# Designing a minibinder for a clan AA aspartic protease

Our target was a clan AA aspartic protease from the Terrabacteria group.

Target sequence: MIEGSVNAAYEATIPLRLYGANSQAFGISVVVDTGFSEFLTLPPRLVAELELPFAYFGQAVLADDTEADFDVHHVTVLWDGRPRDVEVGAMGGTPLAGMRLLDQHTLTIDVENGGRVAIQAKAQ

Starting binder: QPLSDAEFDSFYRLFVPQFSKWRRENPNASDEEIKAEFEKIVEDILKEDPKQKALSEEQKAEIRRLMEKKLKAKLAAFRKQKEAQQ

Computed backbone of the complex, before any changes:
């Protein structure tokens, strides 16, 4: 089970451990974003610092309806006690955890400042 | 003053579309050509874009350091992709 909290900005946050190119462990707080359908985004600065392997150029439609290319990288995360190799988009200032990372899990949020965030593997 | 994540993201959003377009137009470029164009785009943005031009020399140096790491990662990936096609 992964546990986190709702912050003062009403974002559902969880801790996430990443592993860089040299197996350096790095802990971050990520915002769970159910409107984001992929695995993960990280700030481009962090992607560079961790020297994450480049995969390909992705494309996204931004909030102002413009199209933007962004880099996609590979990263290993510690997810619910297990390492997972996932794709990460280098974009934005706030790390986001998307629906694909939550696959086969139940998300529970007590929506209030300081409320509990819980991510549990589905029974079955 | 240290470079913020938002300041680097602002630079990076200008960089990636230019380099990805060039890379699509130059699929057979050598590592040396890739490095040259990559570095040229970095310097052109830092020199010409009003927001990036206004950054301190320390902030610009940090952008260059981070972009050097990005270049190394891209060259490694492109080389592996080329080897896999042979």
């Amino acid at each position: 089970m992964i546990e986190g909290s709702v912050n003062a900005a009403y974002e559902a946050t969880i801790p996430l451990r990443l592993y860089g190119a040299n197996s350096q462990a790095f802990g971050i707080s990520v915002v769970v974003d159910t409107g984001f359908s992929e695995f993960l985004t990280l700030p481009p600065r962090l992607v560079a610092e961790l020297e994450l392997p480049f995969a390909y150029f992705g494309q996204a439609v931004l909030a102002d309806d413009t199209e933007a290319d962004f880099d996609v990288h590979h990263v290993t995360v510690l997810w619910d006690g297990r390492p997972r190799d996932v794709e990460v988009g280098a974009m934005g200032g706030t790390p986001l955890a998307g629906m694909r990372l939550l696959d086969q899990h139940t998300l529970t949020i007590d929506v209030e400042n300081g409320g509990r965030v819980a991510i549990q593997a589905k029974a079955q | 003053q240290p470079l913020s994540d938002a300041e680097f993201d602002s630079f990076y959003r200008l960089f990636v579309p230019q380099f990805s377009k060039w890379r699509r137009e130059n699929p057979n470029a050598s590592d040396e050509e890739i490095k040259a164009e990559f570095e040229k785009i970095v310097e052109d943005i830092l020199k010409e874009d009003p927001k990036q031009k206004a950054l301190s020399e320390e902030q610009k140096a940090e952008i260059r350091r981070l972009m050097e790491k990005k270049l190394k990662a891209k060259l490694a990936a492109f080389r592996k992709q080329k080897e896999a096609q042979q």

Every structure and outcome here came from comparing computer predictions, and none was measured.

## 1. Asp5Asn and Leu66Trp

Our first candidate carried two replacements. Binder Asp5 grazed the target's Pro43, Arg45 and Gly93, while Leu66 rested on its Arg45, Ala48 and Glu49. Set against the starting design, our first template, this was a weaker predicted binder. Trp66 kept those neighbours and Asn5 met Pro43 and Gly93, but binder Glu62 and Arg65 lost their salt bridges. Perhaps the bulky ring displaced them, though either replacement could have been responsible.

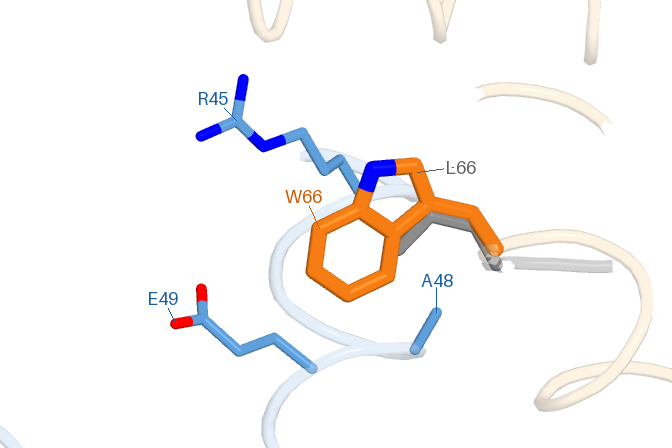
Leu66Trp, with the old side chain gray, the new one orange and target Arg45, Ala48 and Glu49 blue. Throughout, dashed lines are the polar contacts of just the one model drawn; only those that persist from model to model count as bonds in the text.

## 2. Arg13Lys

In the binder's first helix, Arg13 only brushed target Leu62. The prediction for Arg13Lys: essentially no change in binding. Lysine found no steady partner, so this position probably contributed little. We kept arginine.

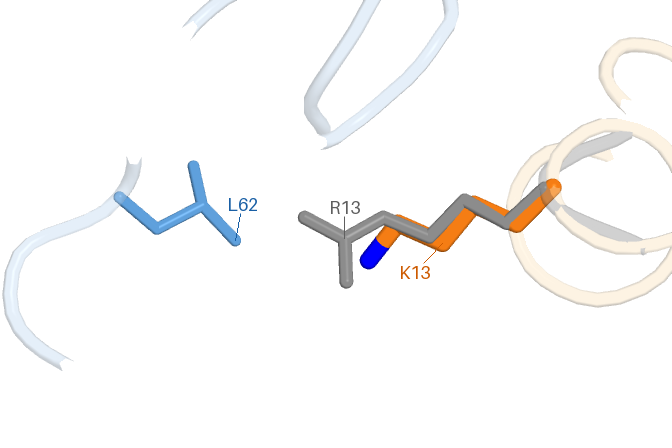
Arg13Lys near target Leu62.

## 3. Pro17Phe and Leu66Arg

Binder Pro17 lightly touched target Asp69, and Leu66, in the fourth helix, lay against the target's Arg45, Ala48 and Glu49. Computationally, this candidate bound far less favorably than the template. It had no reliable placement, so contacts couldn't tell us which replacement mattered.

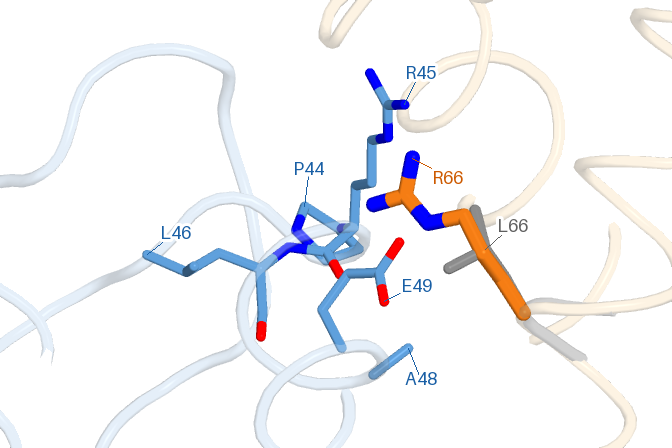
Leu66Arg laid onto the template's pose, with target Pro44, Arg45, Leu46, Ala48 and Glu49.

## 4. Phe78Ala

Further along the fourth helix, Phe78 sat against target Phe54. Trimming it to alanine seemed, in the model, to hurt binding. Ala78 held no lasting contact, and some packing elsewhere loosened. Presumably a methyl group couldn't stand in for one aromatic ring meeting another.

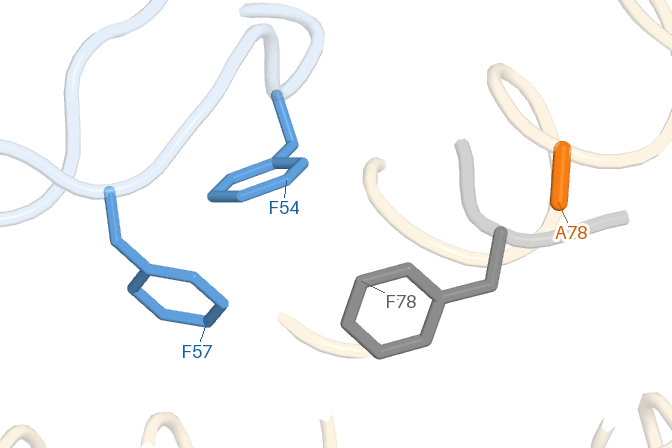
Phe78Ala with target Phe54 and Phe57.

## 5. Leu3Phe and Phe8Leu

Binder Leu3, in the opening loop, made a backbone hydrogen bond to target Arg45, and Phe8 covered target Pro44 and Arg45. One would expect this candidate to bind far more weakly than the template. The model couldn't settle on a complex. Losing the ring at position 8 was a plausible cause, but we couldn't separate the replacements.

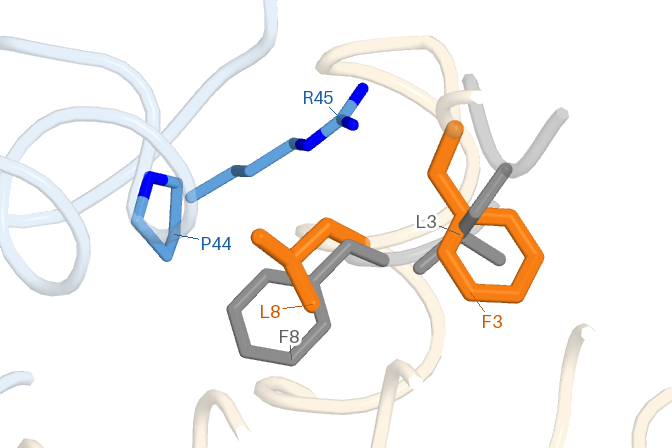
Phe8Leu and Leu3Phe laid onto the template's pose, with target Pro44 and Arg45.

## 6. Phe8Tyr

Next, that same ring over target Pro44 and Arg45 received a hydroxyl. Set against the template, this candidate was a stronger predicted binder, and it became the new template. Tyr8 kept both partners. Meanwhile, binder Tyr12 traded its earlier contacts with target Asp71 for hydrogen bonds to the backbone of Asp71 and Ala90. The benefit may therefore have been indirect, through a reseating of the helix.

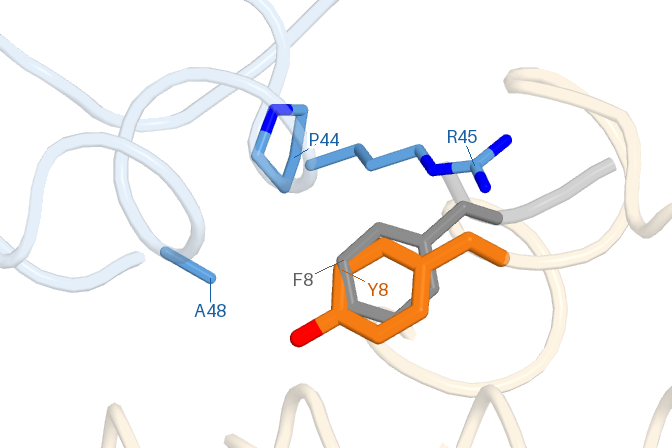
Phe8Tyr with target Pro44, Arg45 and Ala48.

## 7. Leu66Arg

We returned to Leu66, nestled against target Arg45, Ala48 and Glu49, this time changing it alone. The prediction: a far worse binder. Again no dependable pose emerged, so this replacement sufficed without Pro17Phe. Despite the nearby glutamate, the site probably suited a compact, greasy side chain better than a long positive one beside Arg45.

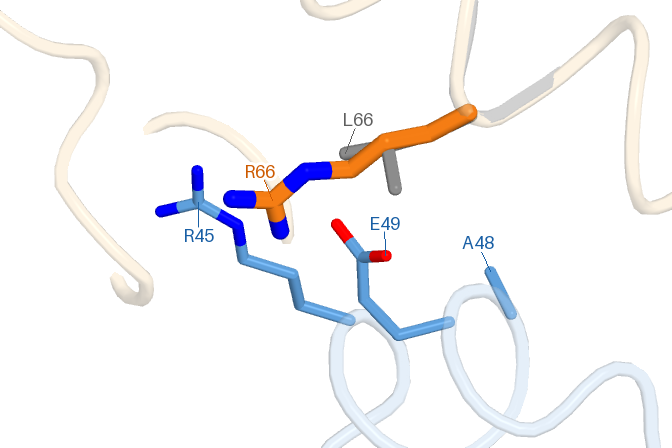
Leu66Arg laid onto the template's pose, with target Arg45, Ala48 and Glu49.

## 8. Tyr12Phe

Binder Tyr12 leaned on target Pro44 and Ala90 and hydrogen-bonded to the backbone of Asp71 and Ala90. Computationally, the phenylalanine candidate bound much less favorably than the template. Its ring still reached Pro44 and lay against Asp71, but both hydrogen bonds vanished. New bonds elsewhere didn't compensate, suggesting that one hydroxyl had been a real anchor.

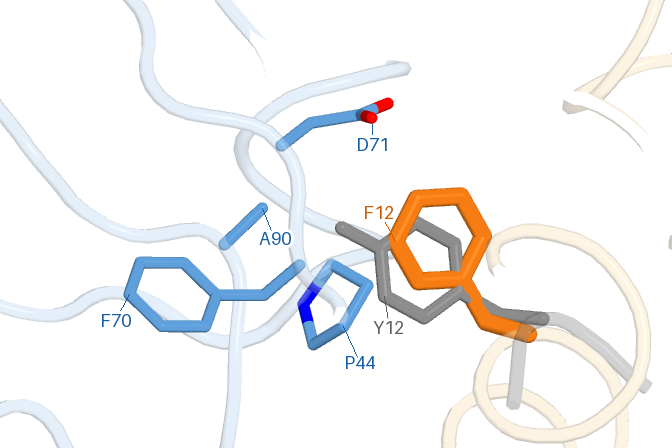
Tyr12Phe with target Pro44, Phe70, Asp71 and Ala90.

## 9. Tyr8Trp and Phe19Trp

Here two binder rings grew: Tyr8, over target Pro44 and Arg45, and Phe19, against target Phe57. The pair appeared to hurt predicted binding badly. No convincing arrangement was found. Tryptophan may have been too large at either site, or both.

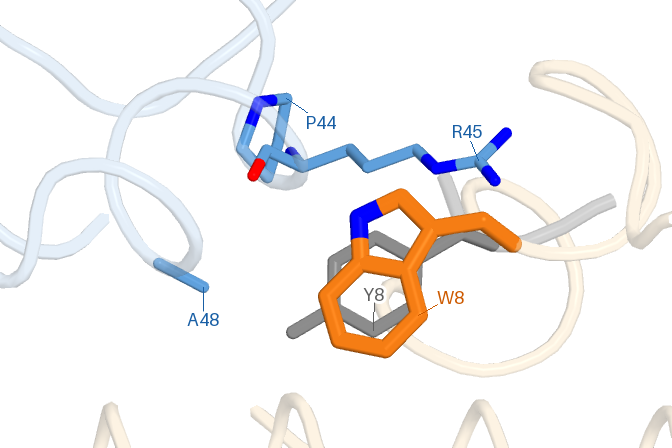
Tyr8Trp with target Pro44, Arg45 and Ala48.

## 10. Phe19Leu and Ala77Ile

Each of these binder residues faced a target ring: Phe19 met Phe57, and Ala77 met Phe54. One would expect this candidate to bind much more weakly than the template. Yet both new side chains kept their partners, and binder Val16 also reached Phe57. The contacts alone didn't explain the drop.

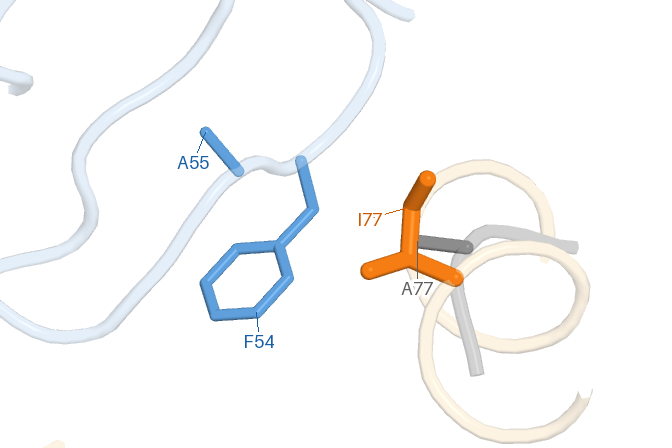
Ala77Ile with target Phe54 and Ala55.

## 11. Phe19Leu

Now only Phe19, the partner of target Phe57, changed. Against the template, this was a weaker predicted binder, though less severely so than the previous candidate. Leu19 and Val16 again met Phe57, but presumably matched its flat face less well. The comparison also suggested that Ala77Ile had added its own penalty, perhaps because branched isoleucine crowded target Phe54.

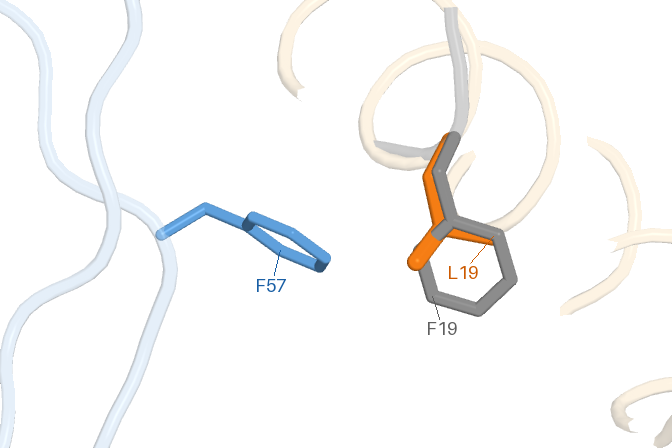
Phe19Leu with target Phe57.

## 12. Phe19Tyr and Arg23Lys

Binder Phe19 and Arg23, a helical turn apart, both pressed on target Phe57. The computed verdict: a worse binder, so the template stood. Both replacements still touched that ring, leaving no obvious explanation. An unpaired hydroxyl, or the loss of arginine's flat guanidinium group, might have been costly.

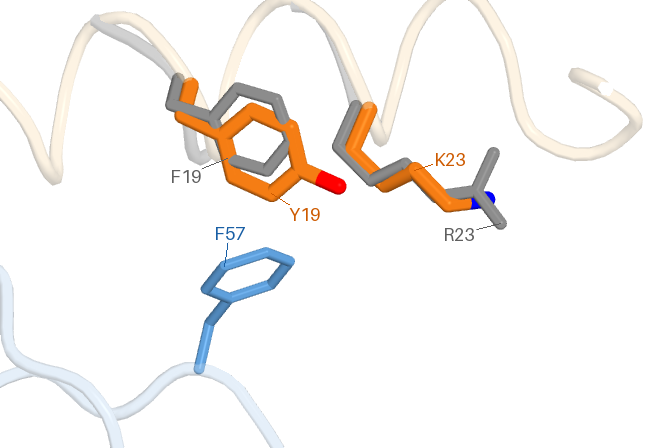
Phe19Tyr and Arg23Lys with target Phe57.

## 13. Leu66Ala and Lys74Glu

Binder Leu66 covered target Arg45, Ala48 and Glu49, while Lys74 lay on target Phe54 and formed a salt bridge with Asp71. Computationally, this candidate bound less favorably than the template. Ala66 scarcely reached Ala48 and Glu49, Glu74 put a negative charge beside Asp71, and binder Arg65 and Lys69 lost their salt bridges. Lost packing and repulsion could both have contributed.

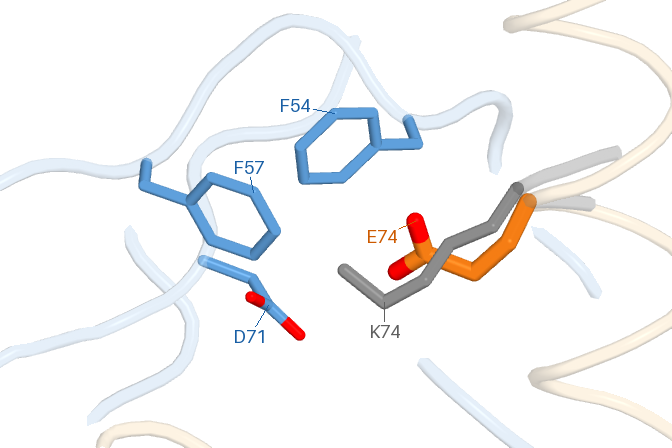
Lys74Glu with target Phe54, Phe57 and Asp71.

## 14. Asp5Glu

In the current template, binder Asp5 formed a salt bridge with target Arg45. Lengthening it by one carbon seemed to hurt modelled binding severely. Glu5 rested on target Pro43 instead, and the bridge disappeared. Apparently reach mattered as well as charge.

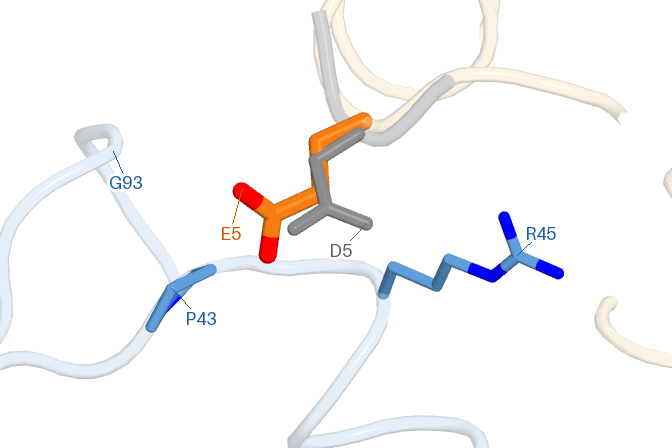
Asp5Glu with target Pro43, Arg45 and Gly93.

## 15. Asp9Tyr and Ser20Lys

Binder Asp9 now only skimmed target Pro44 and Gly92, and Ser20 touched target Phe57. One would expect this candidate to bind more tightly than the template, and both replacements went forward. Tyr9 spread across Pro44, Met91 and Gly92, hydrogen-bonding to the Gly92 backbone. Lys20 kept Phe57 and added a salt bridge with target Asp69. Both looked useful, but we couldn't divide the credit.

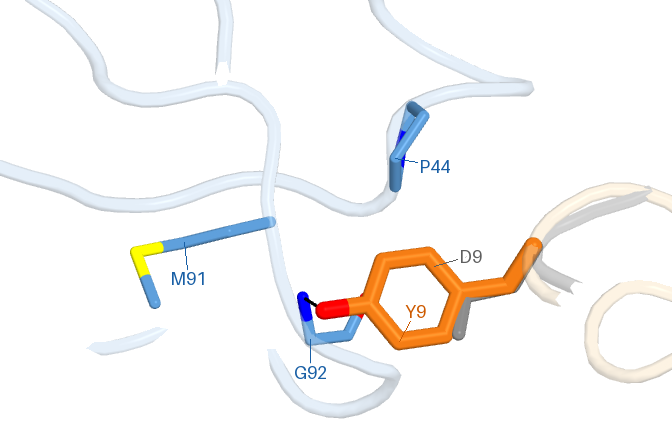
Asp9Tyr with target Pro44, Met91 and Gly92.

## 16. Ser4Thr

Back in the opening loop, Ser4 made glancing contact with target Arg45. Set against the template, the threonine candidate was a roughly equivalent predicted binder. Its contact was just as faint, so the extra methyl probably had little to do. We kept serine.

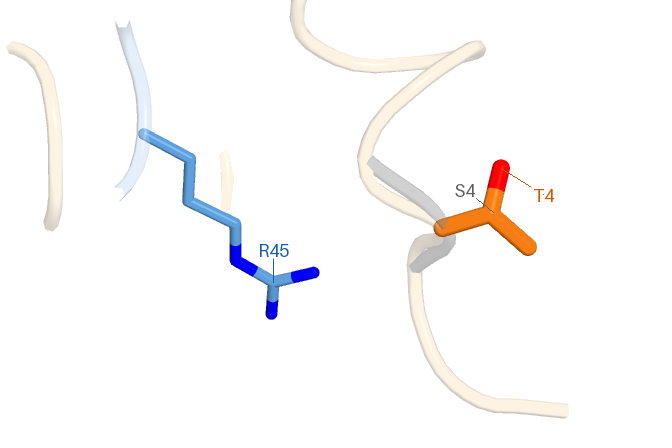
Ser4Thr near target Arg45.

## 17. Ala73Val

In the fourth helix, Ala73 sat at the fringe of target Glu51, Leu52 and Phe54. The prediction for Ala73Val: a better binder, which became the template. Valine settled against Glu51 and Leu52, its two methyl groups probably filling space that alanine had left open.

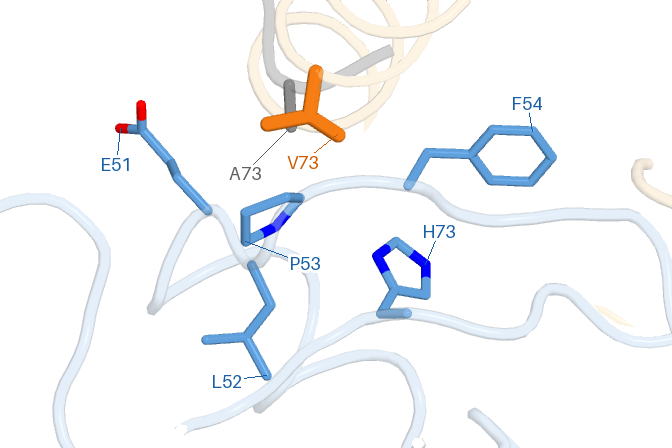
Ala73Val with target Glu51, Leu52, Pro53, Phe54 and His73.

## The final design and its lessons

Our best design carried Phe8Tyr, Asp9Tyr, Ser20Lys and Ala73Val, and was predicted to bind far better than the start.

Final binder: QPLSDAEYYSFYRLFVPQFKKWRRENPNASDEEIKAEFEKIVEDILKEDPKQKALSEEQKAEIRRLMEKKLKVKLAAFRKQKEAQQ

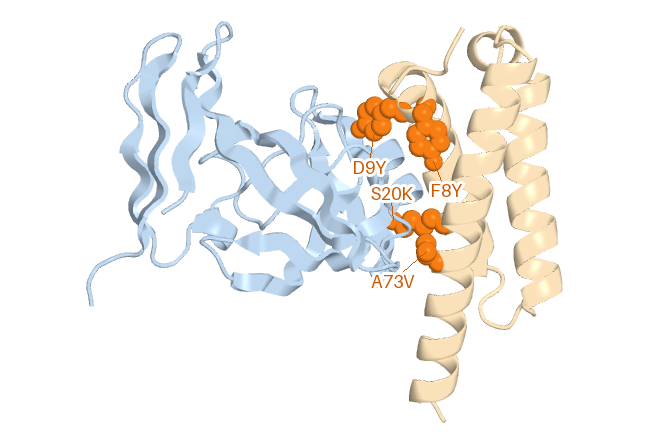
The final complex, with the target pale blue, the binder pale orange and side chains that differ from the start as orange spheres.

So what did this target want? Along the binder's first helix, the predictions favored tyrosines around target Pro44: at position 8, at 12 with its hydroxyl for the target's backbone, and at 9, tested only together with Lys20. They favored short, acidic Asp5 facing target Arg45, and Phe19, Lys20 and Arg23 around target Phe57, with the lysine also reaching Asp69.

Along the fourth helix, they favored nonpolar side chains of the right size: Leu66 against the target's helix, Val73 against its neighbouring loop, and small Ala77 with aromatic Phe78 at target Phe54. The best design also retained salt bridges from binder Glu62 to target Arg45, and from binder arginine and lysines to target Glu49, Glu51 and Asp71.

The predictions argued against arginine at binder position 66, lengthening Asp5, removing Tyr12's hydroxyl, and losing the rings at 19 or 78. With less certainty, since these came in pairs, they discouraged tryptophan at 8, 19 or 66, isoleucine at 77, and a negative charge facing target Asp71.